A binder for this site has to cover exposed leucine, valine and methionine side chains on a mostly helical surface while accommodating the glutamates, lysines and arginine scattered around them. The target was the BTB and MATH domain-containing protein 42 of Ditylenchus destructor, possibly just one domain of it, and the binder was a helical miniprotein of 94 residues. Nothing here was measured: structures and binding outcomes alike are computed predictions.

Target sequence: MLEYMYSGVVKNEVMEELAPNLLPLADKYIVISLKEMCEIFLASKLTTANVLEAAMFADRYSAAKLKKACINRFAIDGRAILQSREWEDLKIKDKDFANELLELMINDQPNFGDM

Starting binder: SSELDELIKALEELYEKLKKAVDPNDPNYDKIKEDLDLAADYIKEAKETDDKEQKLKLLKGLIFALEIVADLKEAKETGGTSEVIKFAKHFLKN

The two are predicted to dock like this:
């Protein structure tokens, strides 16, 4: 029986369909709890392949929690992202945002502590 | 208590704010009113249903109805192309 697989697929599929569409509406109509629910879900689905688009989306809709999660992911995967075609495209499309991401990514690097 | 109950409450708030934002003189008002009424029915049924799978199905219908209302309203205000559909396609595929 595939019950557990169907249940997991249905739950994830519903949230995957809902959160990207709801976040702009929650922002526009100032439904703070809904916006946070969407941000938390989208942050949980970040990958190296989607984090750049998610960062641009978060910036557009003032999604601060999602943007922070994207910056944390950039600090982990930064070399691969900076060598990608998507990064080169962003530098052409919106160089100011690309520069902002670079600064935030560098400042989010792990440290061995202060002396 | 349940994450679905909190989601229903948040979506009801969105419904109320969309309802207040609708112009009765909108050329699409009859269609907008239809989908708002459908959304209200989905909210009522989702609150009354204890079955998780049925509740999720009702919430999917609710969100779809609210998205249609927002799209119809945006078409009046902006001539409406939704960037959200483009993002969702790319984000979910990657």

Every replacement was made in the binder, and each variant was compared with the working design, the best one up to that point.

## Variant 1

In Glu13Arg + Leu14Ile + Lys73Asp, the original Glu13 lay against target Val31, Leu14 nestled among target Leu25, Tyr29, Val31 and Leu34, and Lys73 grazed target Tyr29. Predicted affinity was far lower, and no reliable binding arrangement emerged. Isoleucine branches nearer the backbone than leucine and may have fitted that hydrophobic cluster poorly, though the replacements were not tested separately.

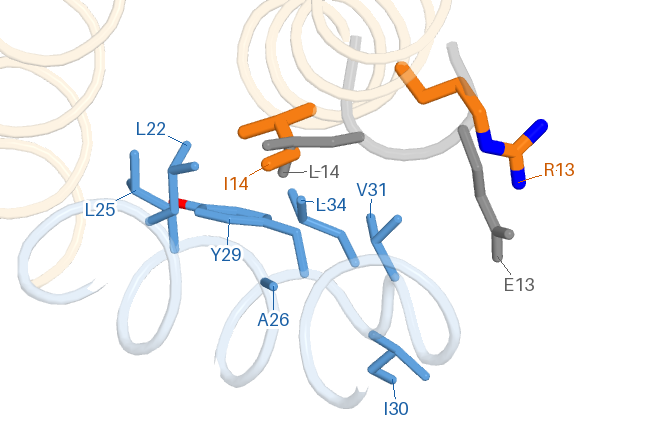
Leu14Ile and Glu13Arg, old side chains gray and new ones orange, with target residues including Leu25, Tyr29, Val31 and Leu34 in blue. In every panel, a dashed line is a polar contact in that particular model; the text goes by what most predictions agree on, which may be fewer bonds.

## Variant 2

Leu14Gly + Leu92Pro changed the same helix 1 leucine and one in helix 4 that touched target Glu16. The variant was expected to be a much weaker binder, and it could not be placed with confidence. Glycine offers no side chain for packing and proline disrupts helices, so either could have been responsible.

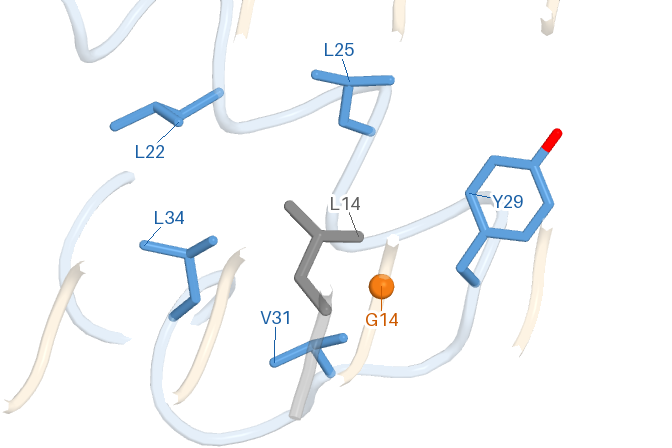
Leu14Gly with target Leu22, Leu25, Tyr29, Val31 and Leu34.

## Variant 3

Glu3Tyr + Ile63Thr replaced a glutamate with no lasting target contact and an isoleucine resting on target Leu18 and Leu22. It was predicted to bind more tightly and became the working design. Tyr3 lay across target Lys11, Met15 and Met37, while Thr63 kept both leucine contacts. The ring probably helped by covering flexible, largely nonpolar side chains, although its effect was not isolated.

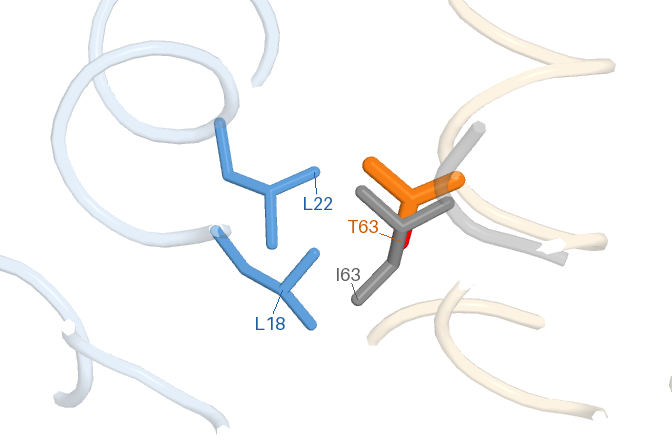
Ile63Thr with target Leu18 and Leu22.

## Variant 4

Before Lys52Val + Val84Glu + Phe87Tyr, Lys52 brushed target Val10, Val84 met target Asn21, Pro24 and Tyr61, and Phe87 contacted target Pro20, Glu53, Ala54 and Phe57. The combination was computed to be favorable, and all three replacements were carried forward.

Glu84 took over the salt bridge to target Arg60 from binder Glu83. Val52 made only light contact, and Tyr87 gave up the phenylalanine's packing. Elsewhere, binder Leu7 reached target Val14, and binder Lys17 and Ala21 met target Tyr29. The gain may therefore have reflected a resettling of the whole binder.

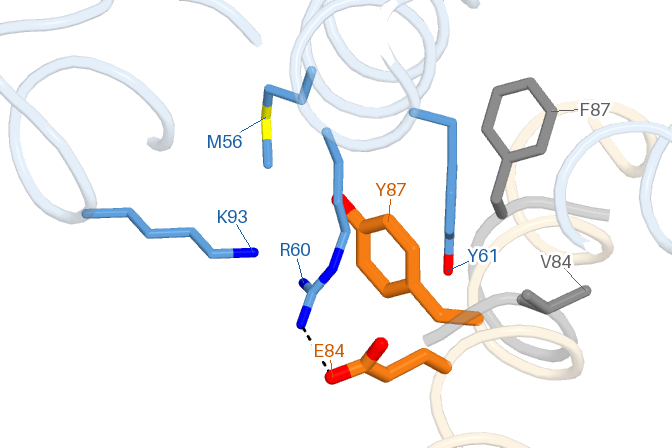
Val84Glu and Phe87Tyr with target Met56, Arg60, Tyr61 and Lys93, the old binder overlaid on the new pose.

## Variant 5

Leu7Phe + Leu18Arg + Ile85Glu altered residues that touched, respectively, the target's Val14/Met15/Met37 patch, Tyr29 and Asn21. Binding was predicted to be far weaker. Phe7 shifted from target Val14 toward Leu22 and Leu34, Arg18 hydrogen-bonded to target Tyr29, and Glu85 lost contact. Binder Lys17 also lost its hydrogen bond to the target's Tyr29 backbone, suggesting that the larger side chains had displaced helix 1.

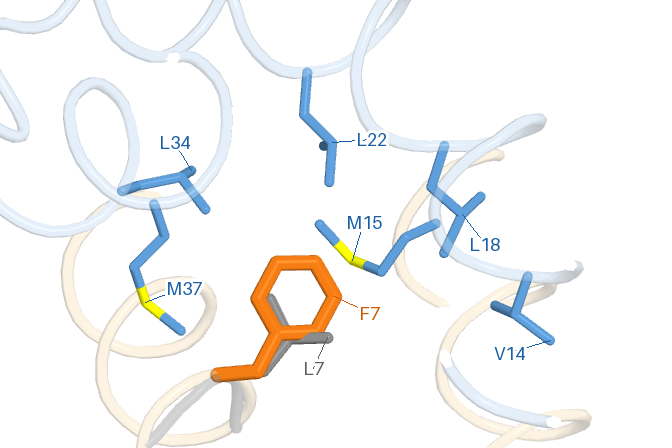
Leu7Phe with target Val14, Met15, Leu22, Leu34 and Met37.

## Variant 6

Tyr3His + Ala70Gly exchanged the ring covering target Lys11, Met15 and Met37 and an alanine just within reach of target Leu25. The pair was predicted to be harmful. His3 kept target Lys11 but left both methionines for Tyr4, Ser7 and Gly8. Lost nonpolar coverage was a plausible cause, though glycine could also have loosened helix 3.

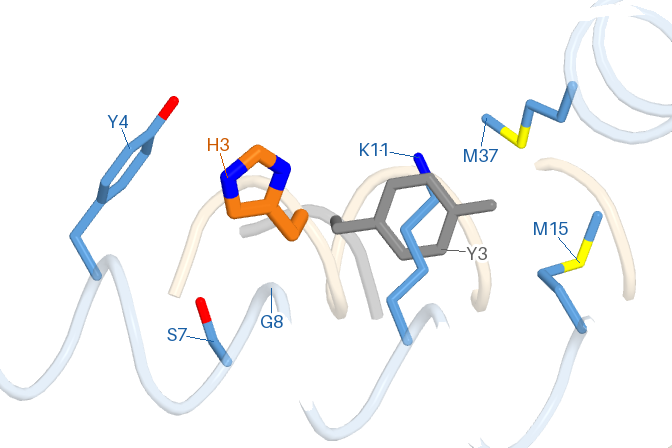
Tyr3His with target Tyr4, Ser7, Gly8, Lys11, Met15 and Met37.

## Variant 7

In Leu7Ser + Leu59Glu, the first leucine had lain on target Val14, Met15 and Met37, and the second had skimmed target Val14 and Leu18. Predicted affinity was lower. Ser7 only grazed target Met37, Glu59 had no steady partner, and binder Tyr3 lost target Met15. Polar side chains apparently served this greasy stretch poorly.

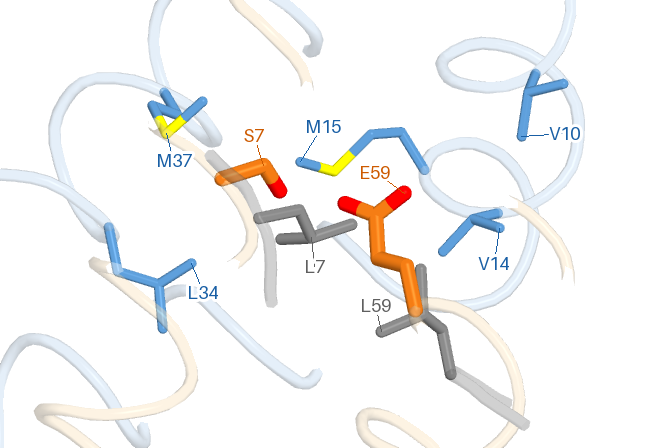
Leu7Ser and Leu59Glu with target Val10, Val14, Met15 and Met37.

## Variant 8

Lys60Arg + Leu92Val involved a lysine leaning on target Leu18 and a leucine against target Glu16, Pro20 and Leu42. Predicted affinity hardly moved, and the working design stayed. Arg60 formed salt bridges with target Glu13 and Glu17, while Val92 lost contact. Exposed charge pairs often add little because water already solvates both partners.

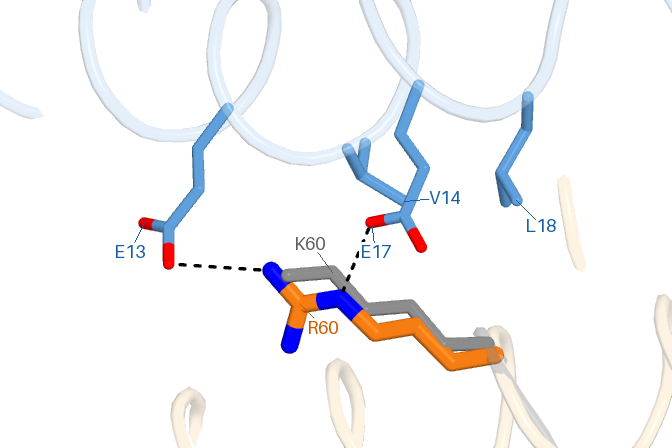
Lys60Arg with target Glu13, Val14, Glu17 and Leu18.

## Variant 9

For Glu6Arg + Val52Ile + Lys73Asp, Glu6 started against target Met37, Val52 at the fringe of target Tyr6 and Val10, and Lys73 near the like-charged target Lys28. The set was predicted to be harmless but was not adopted. Arg6 kept the methionine contact, Ile52 packed against target Val10, and Asp73 hydrogen-bonded to target Tyr29. Tolerance of Asp73 here made it a less likely culprit in variant 1.

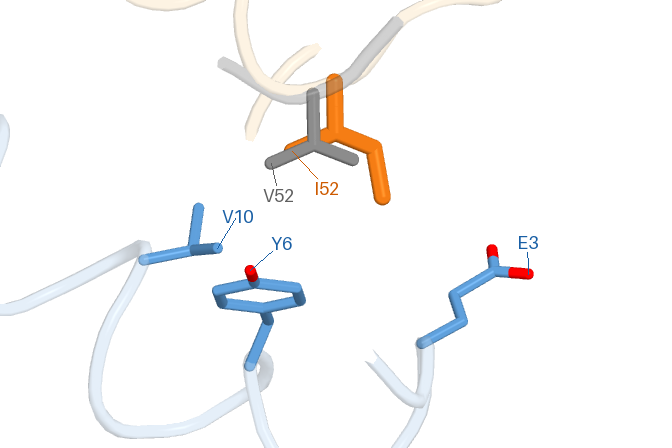
Val52Ile with target Glu3, Tyr6 and Val10.

## Variant 10

Glu6Arg + Phe91Trp paired the same replacement beside target Met37 with one at a ring seated on target Leu42, Asn50 and Ala54. The variant was expected to bind about as well as the working design. Trp91 retained those partners and added target Glu53 and Phe57. There seemed to be room for a larger ring, but no net reward.

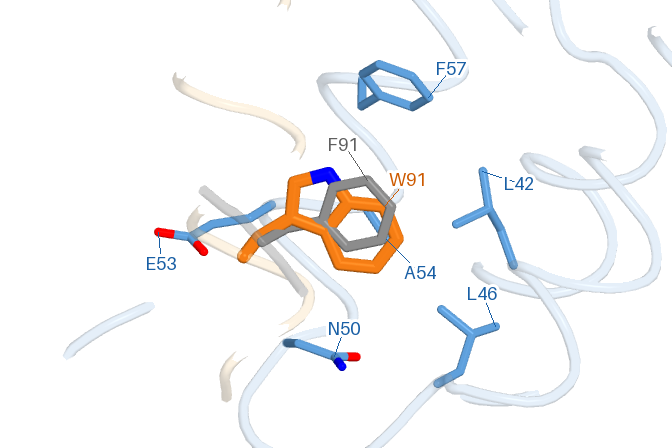
Phe91Trp with target Leu42, Asn50, Glu53, Ala54 and Phe57.

## Variant 11

Lys73Ile + Glu84Tyr + Ile85Val replaced the lysine near target Lys28, the glutamate paired with target Arg60, and the isoleucine on target Asn21. Predicted binding was essentially unchanged. Tyr84 lay against target Met56, Arg60 and Tyr61, while Ile73 and Val85 made only glancing contacts. Aromatic packing may have substituted for the salt bridge.

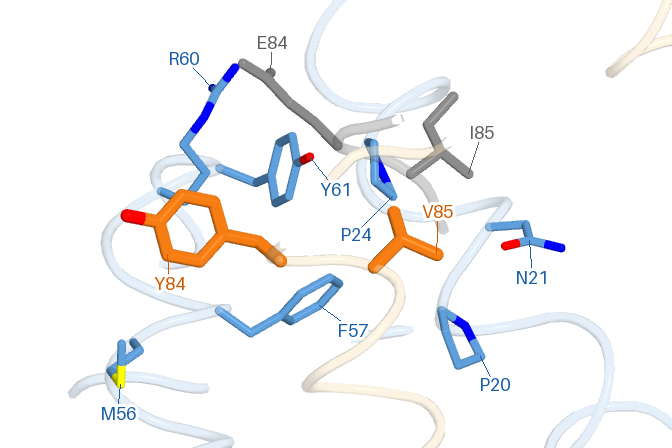
Glu84Tyr and Ile85Val with target Asn21, Met56, Arg60 and Tyr61, the old binder overlaid on the new pose.

## Variant 12

Tyr3Val + Glu6Val + Glu84Lys changed the ring over target Lys11, Met15 and Met37, its neighbor on target Met37, and the partner of target Arg60. The result was expected to be a weaker binder. Val3 reached only target Lys11, Val6 kept its contact, and Lys84 disengaged. As with histidine, position 3 no longer covered the methionines, a likely contributor alongside the charge reversal.

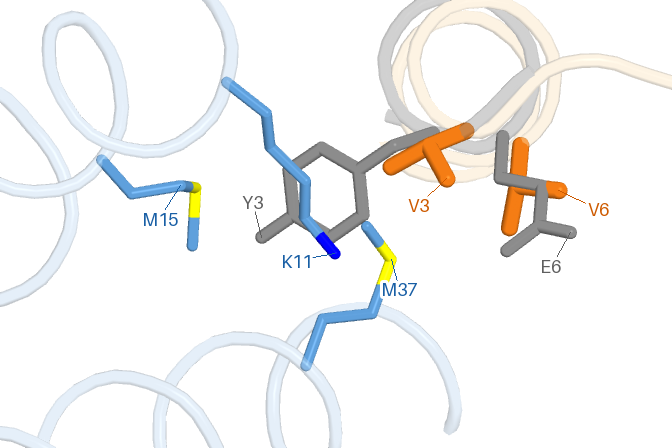
Tyr3Val and Glu6Val with target Lys11, Met15 and Met37.

## Variant 13

Glu6Arg + Leu92Val revisited the glutamate on target Met37 and the leucine on target Glu16, Pro20 and Leu42. The pair was computed to be neutral. Arg6 again held its contact, and Val92 kept target Glu16 and Pro20 without reaching Leu42. With variant 8, this suggested that the full length of Leu92 was dispensable.

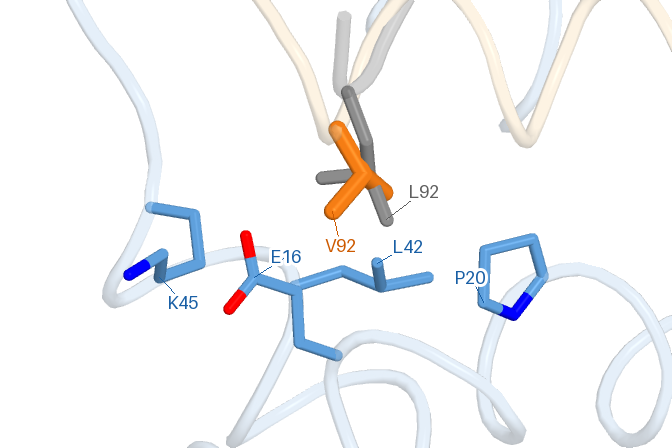
Leu92Val with target Glu16, Pro20, Leu42 and Lys45.

## Variant 14

Ahead of Leu56Ala + Thr63Val + Glu67Asp, Leu56 touched target Glu13 and Val14, Thr63 sat on target Leu18 and Leu22, and Glu67 hydrogen-bonded to target Asn21. Predicted affinity stayed about level. Ala56 made only faint contact, but Val63 and Asp67 kept their predecessors' partners. The threonine hydroxyl thus seemed unnecessary, which pointed toward Tyr3 as the source of the gain in variant 3.

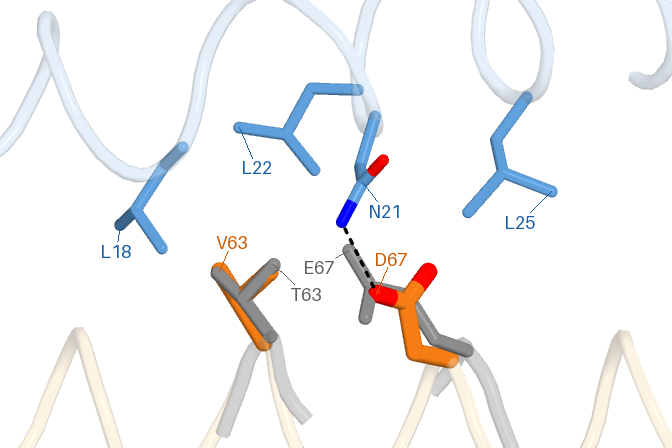
Thr63Val and Glu67Asp with target Leu18, Asn21, Leu22 and Leu25.

## Variant 15

Lys60Arg + Ile85Val changed the residues resting on target Leu18 and Asn21, respectively. It was predicted to bind neither more tightly nor more weakly. Arg60 again bridged target Glu13 and Glu17, and Val85 drew back from the asparagine. As before, the added salt bridges brought no net computed benefit.

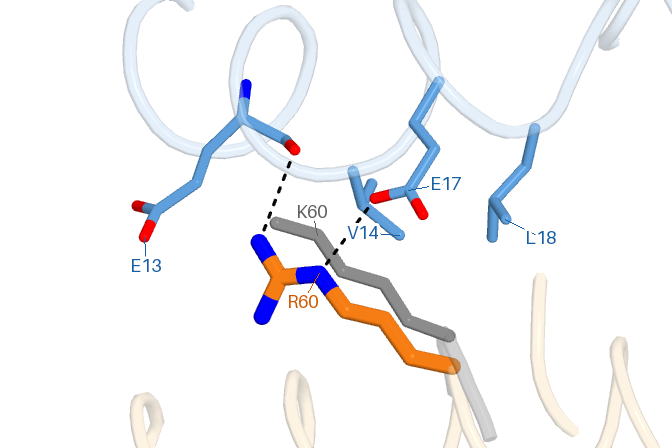
Lys60Arg with target Glu13, Val14, Glu17 and Leu18.

## Variant 16

In Leu56Gln + Lys60His + Asn94Ile, Leu56 had contacted target Glu13 and Val14, Lys60 had met target Leu18, and the terminal Asn94 had brushed target Thr47, Ala49 and Glu53. Expected affinity was similar. Gln56 hydrogen-bonded to the backbone of target Asn12, His60 to target Glu17, and Ile94 lay on target Lys45. Helix 1 lost some packing, which may have offset these gains.

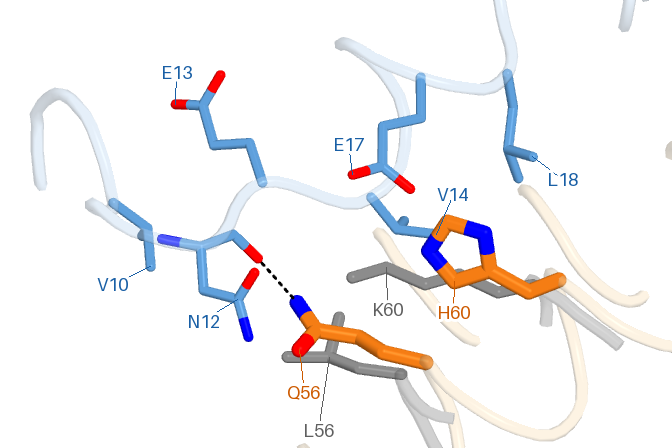
Lys60His and Leu56Gln with target Asn12, Glu13, Val14, Glu17 and Leu18.

## Variant 17

Lys73Leu + Glu84Lys + Lys89Tyr altered the lysine near target Lys28, the glutamate bridging to target Arg60, and a lysine skirting target Pro20 and Asn21. Together they were predicted to be harmless, without improving on the working design. Leu73 grazed target Tyr29, and neither Lys84 nor Tyr89 held a contact. Binder Glu83 resumed the salt bridge to target Arg60, perhaps compensating in a way not seen in variant 12.

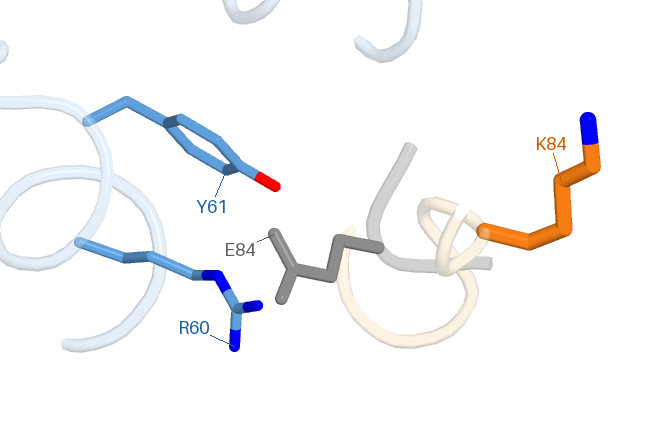
Glu84Lys with target Arg60 and Tyr61.

## Variant 18

Leu14Gln + Lys17Trp + Phe91Asn replaced the leucine amid target Leu25, Tyr29, Val31 and Leu34, the lysine hydrogen-bonded to the backbone of target Tyr29 and Ile30, and the ring on target Leu42, Asn50 and Ala54. The combination was computed to be strongly unfavorable, leaving no trustworthy model of the complex. Two hydrophobic anchors had turned polar and the lysine's amino group was gone, so no one replacement could be blamed.

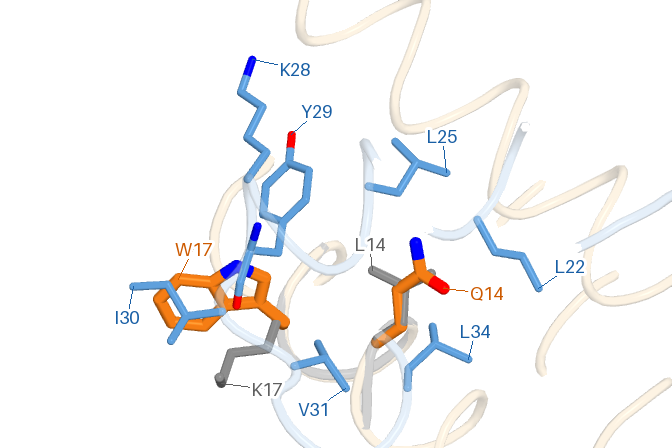
Leu14Gln and Lys17Trp with target Leu25, Tyr29, Ile30, Val31 and Leu34, the variant overlaid on the earlier design's pose.

## The resulting design

The best design overall was variant 4, carrying Glu3Tyr + Lys52Val + Ile63Thr + Val84Glu + Phe87Tyr. Its interface was modelled with confidence, and it was predicted to bind far more tightly than the starting binder.

Final binder: SSYLDELIKALEELYEKLKKAVDPNDPNYDKIKEDLDLAADYIKEAKETDDVEQKLKLLKGLTFALEIVADLKEAKETGGTSEEIKYAKHFLKN

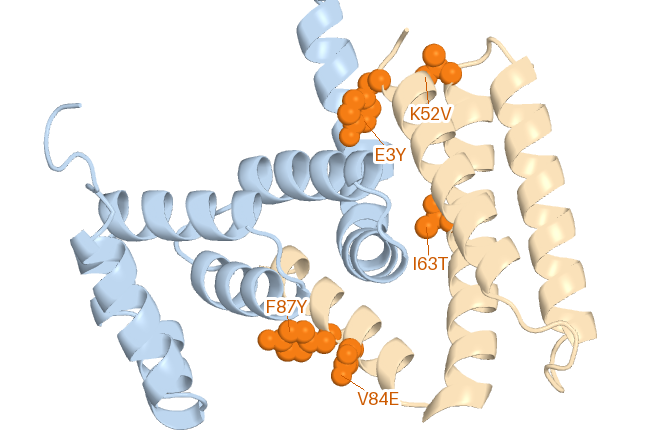
The whole final complex, with the target pale blue, the binder pale orange, and side chains that differ from the start as orange spheres.

## What the target wants

The predictions favored a continuous nonpolar face on binder helix 1: a large aromatic at position 3 over target Met15 and Met37, and leucines at 7 and 14. Every variant that changed Leu14 lost a credible binding arrangement, though each carried other replacements. Binder Lys17, with its hydrogen bonds to the target backbone, also appeared worth keeping.

Beyond that helix, the models were compatible with threonine or valine at 63 against target Leu18 and Leu22, an acid at 67 for target Asn21, and phenylalanine or tryptophan at 91 against target Leu42 and Ala54. Target Arg60 could be met by a glutamate at 83 or 84, or by tyrosine at 84. Binder positions 6, 56, 60 and 73 accepted varied chemistry without predicted gain.

The predictions argued against shrinking the ring at 3, putting polar or differently shaped residues at 7 and 14, introducing glycine or proline into the helices, and counting on extra exposed salt bridges to raise affinity.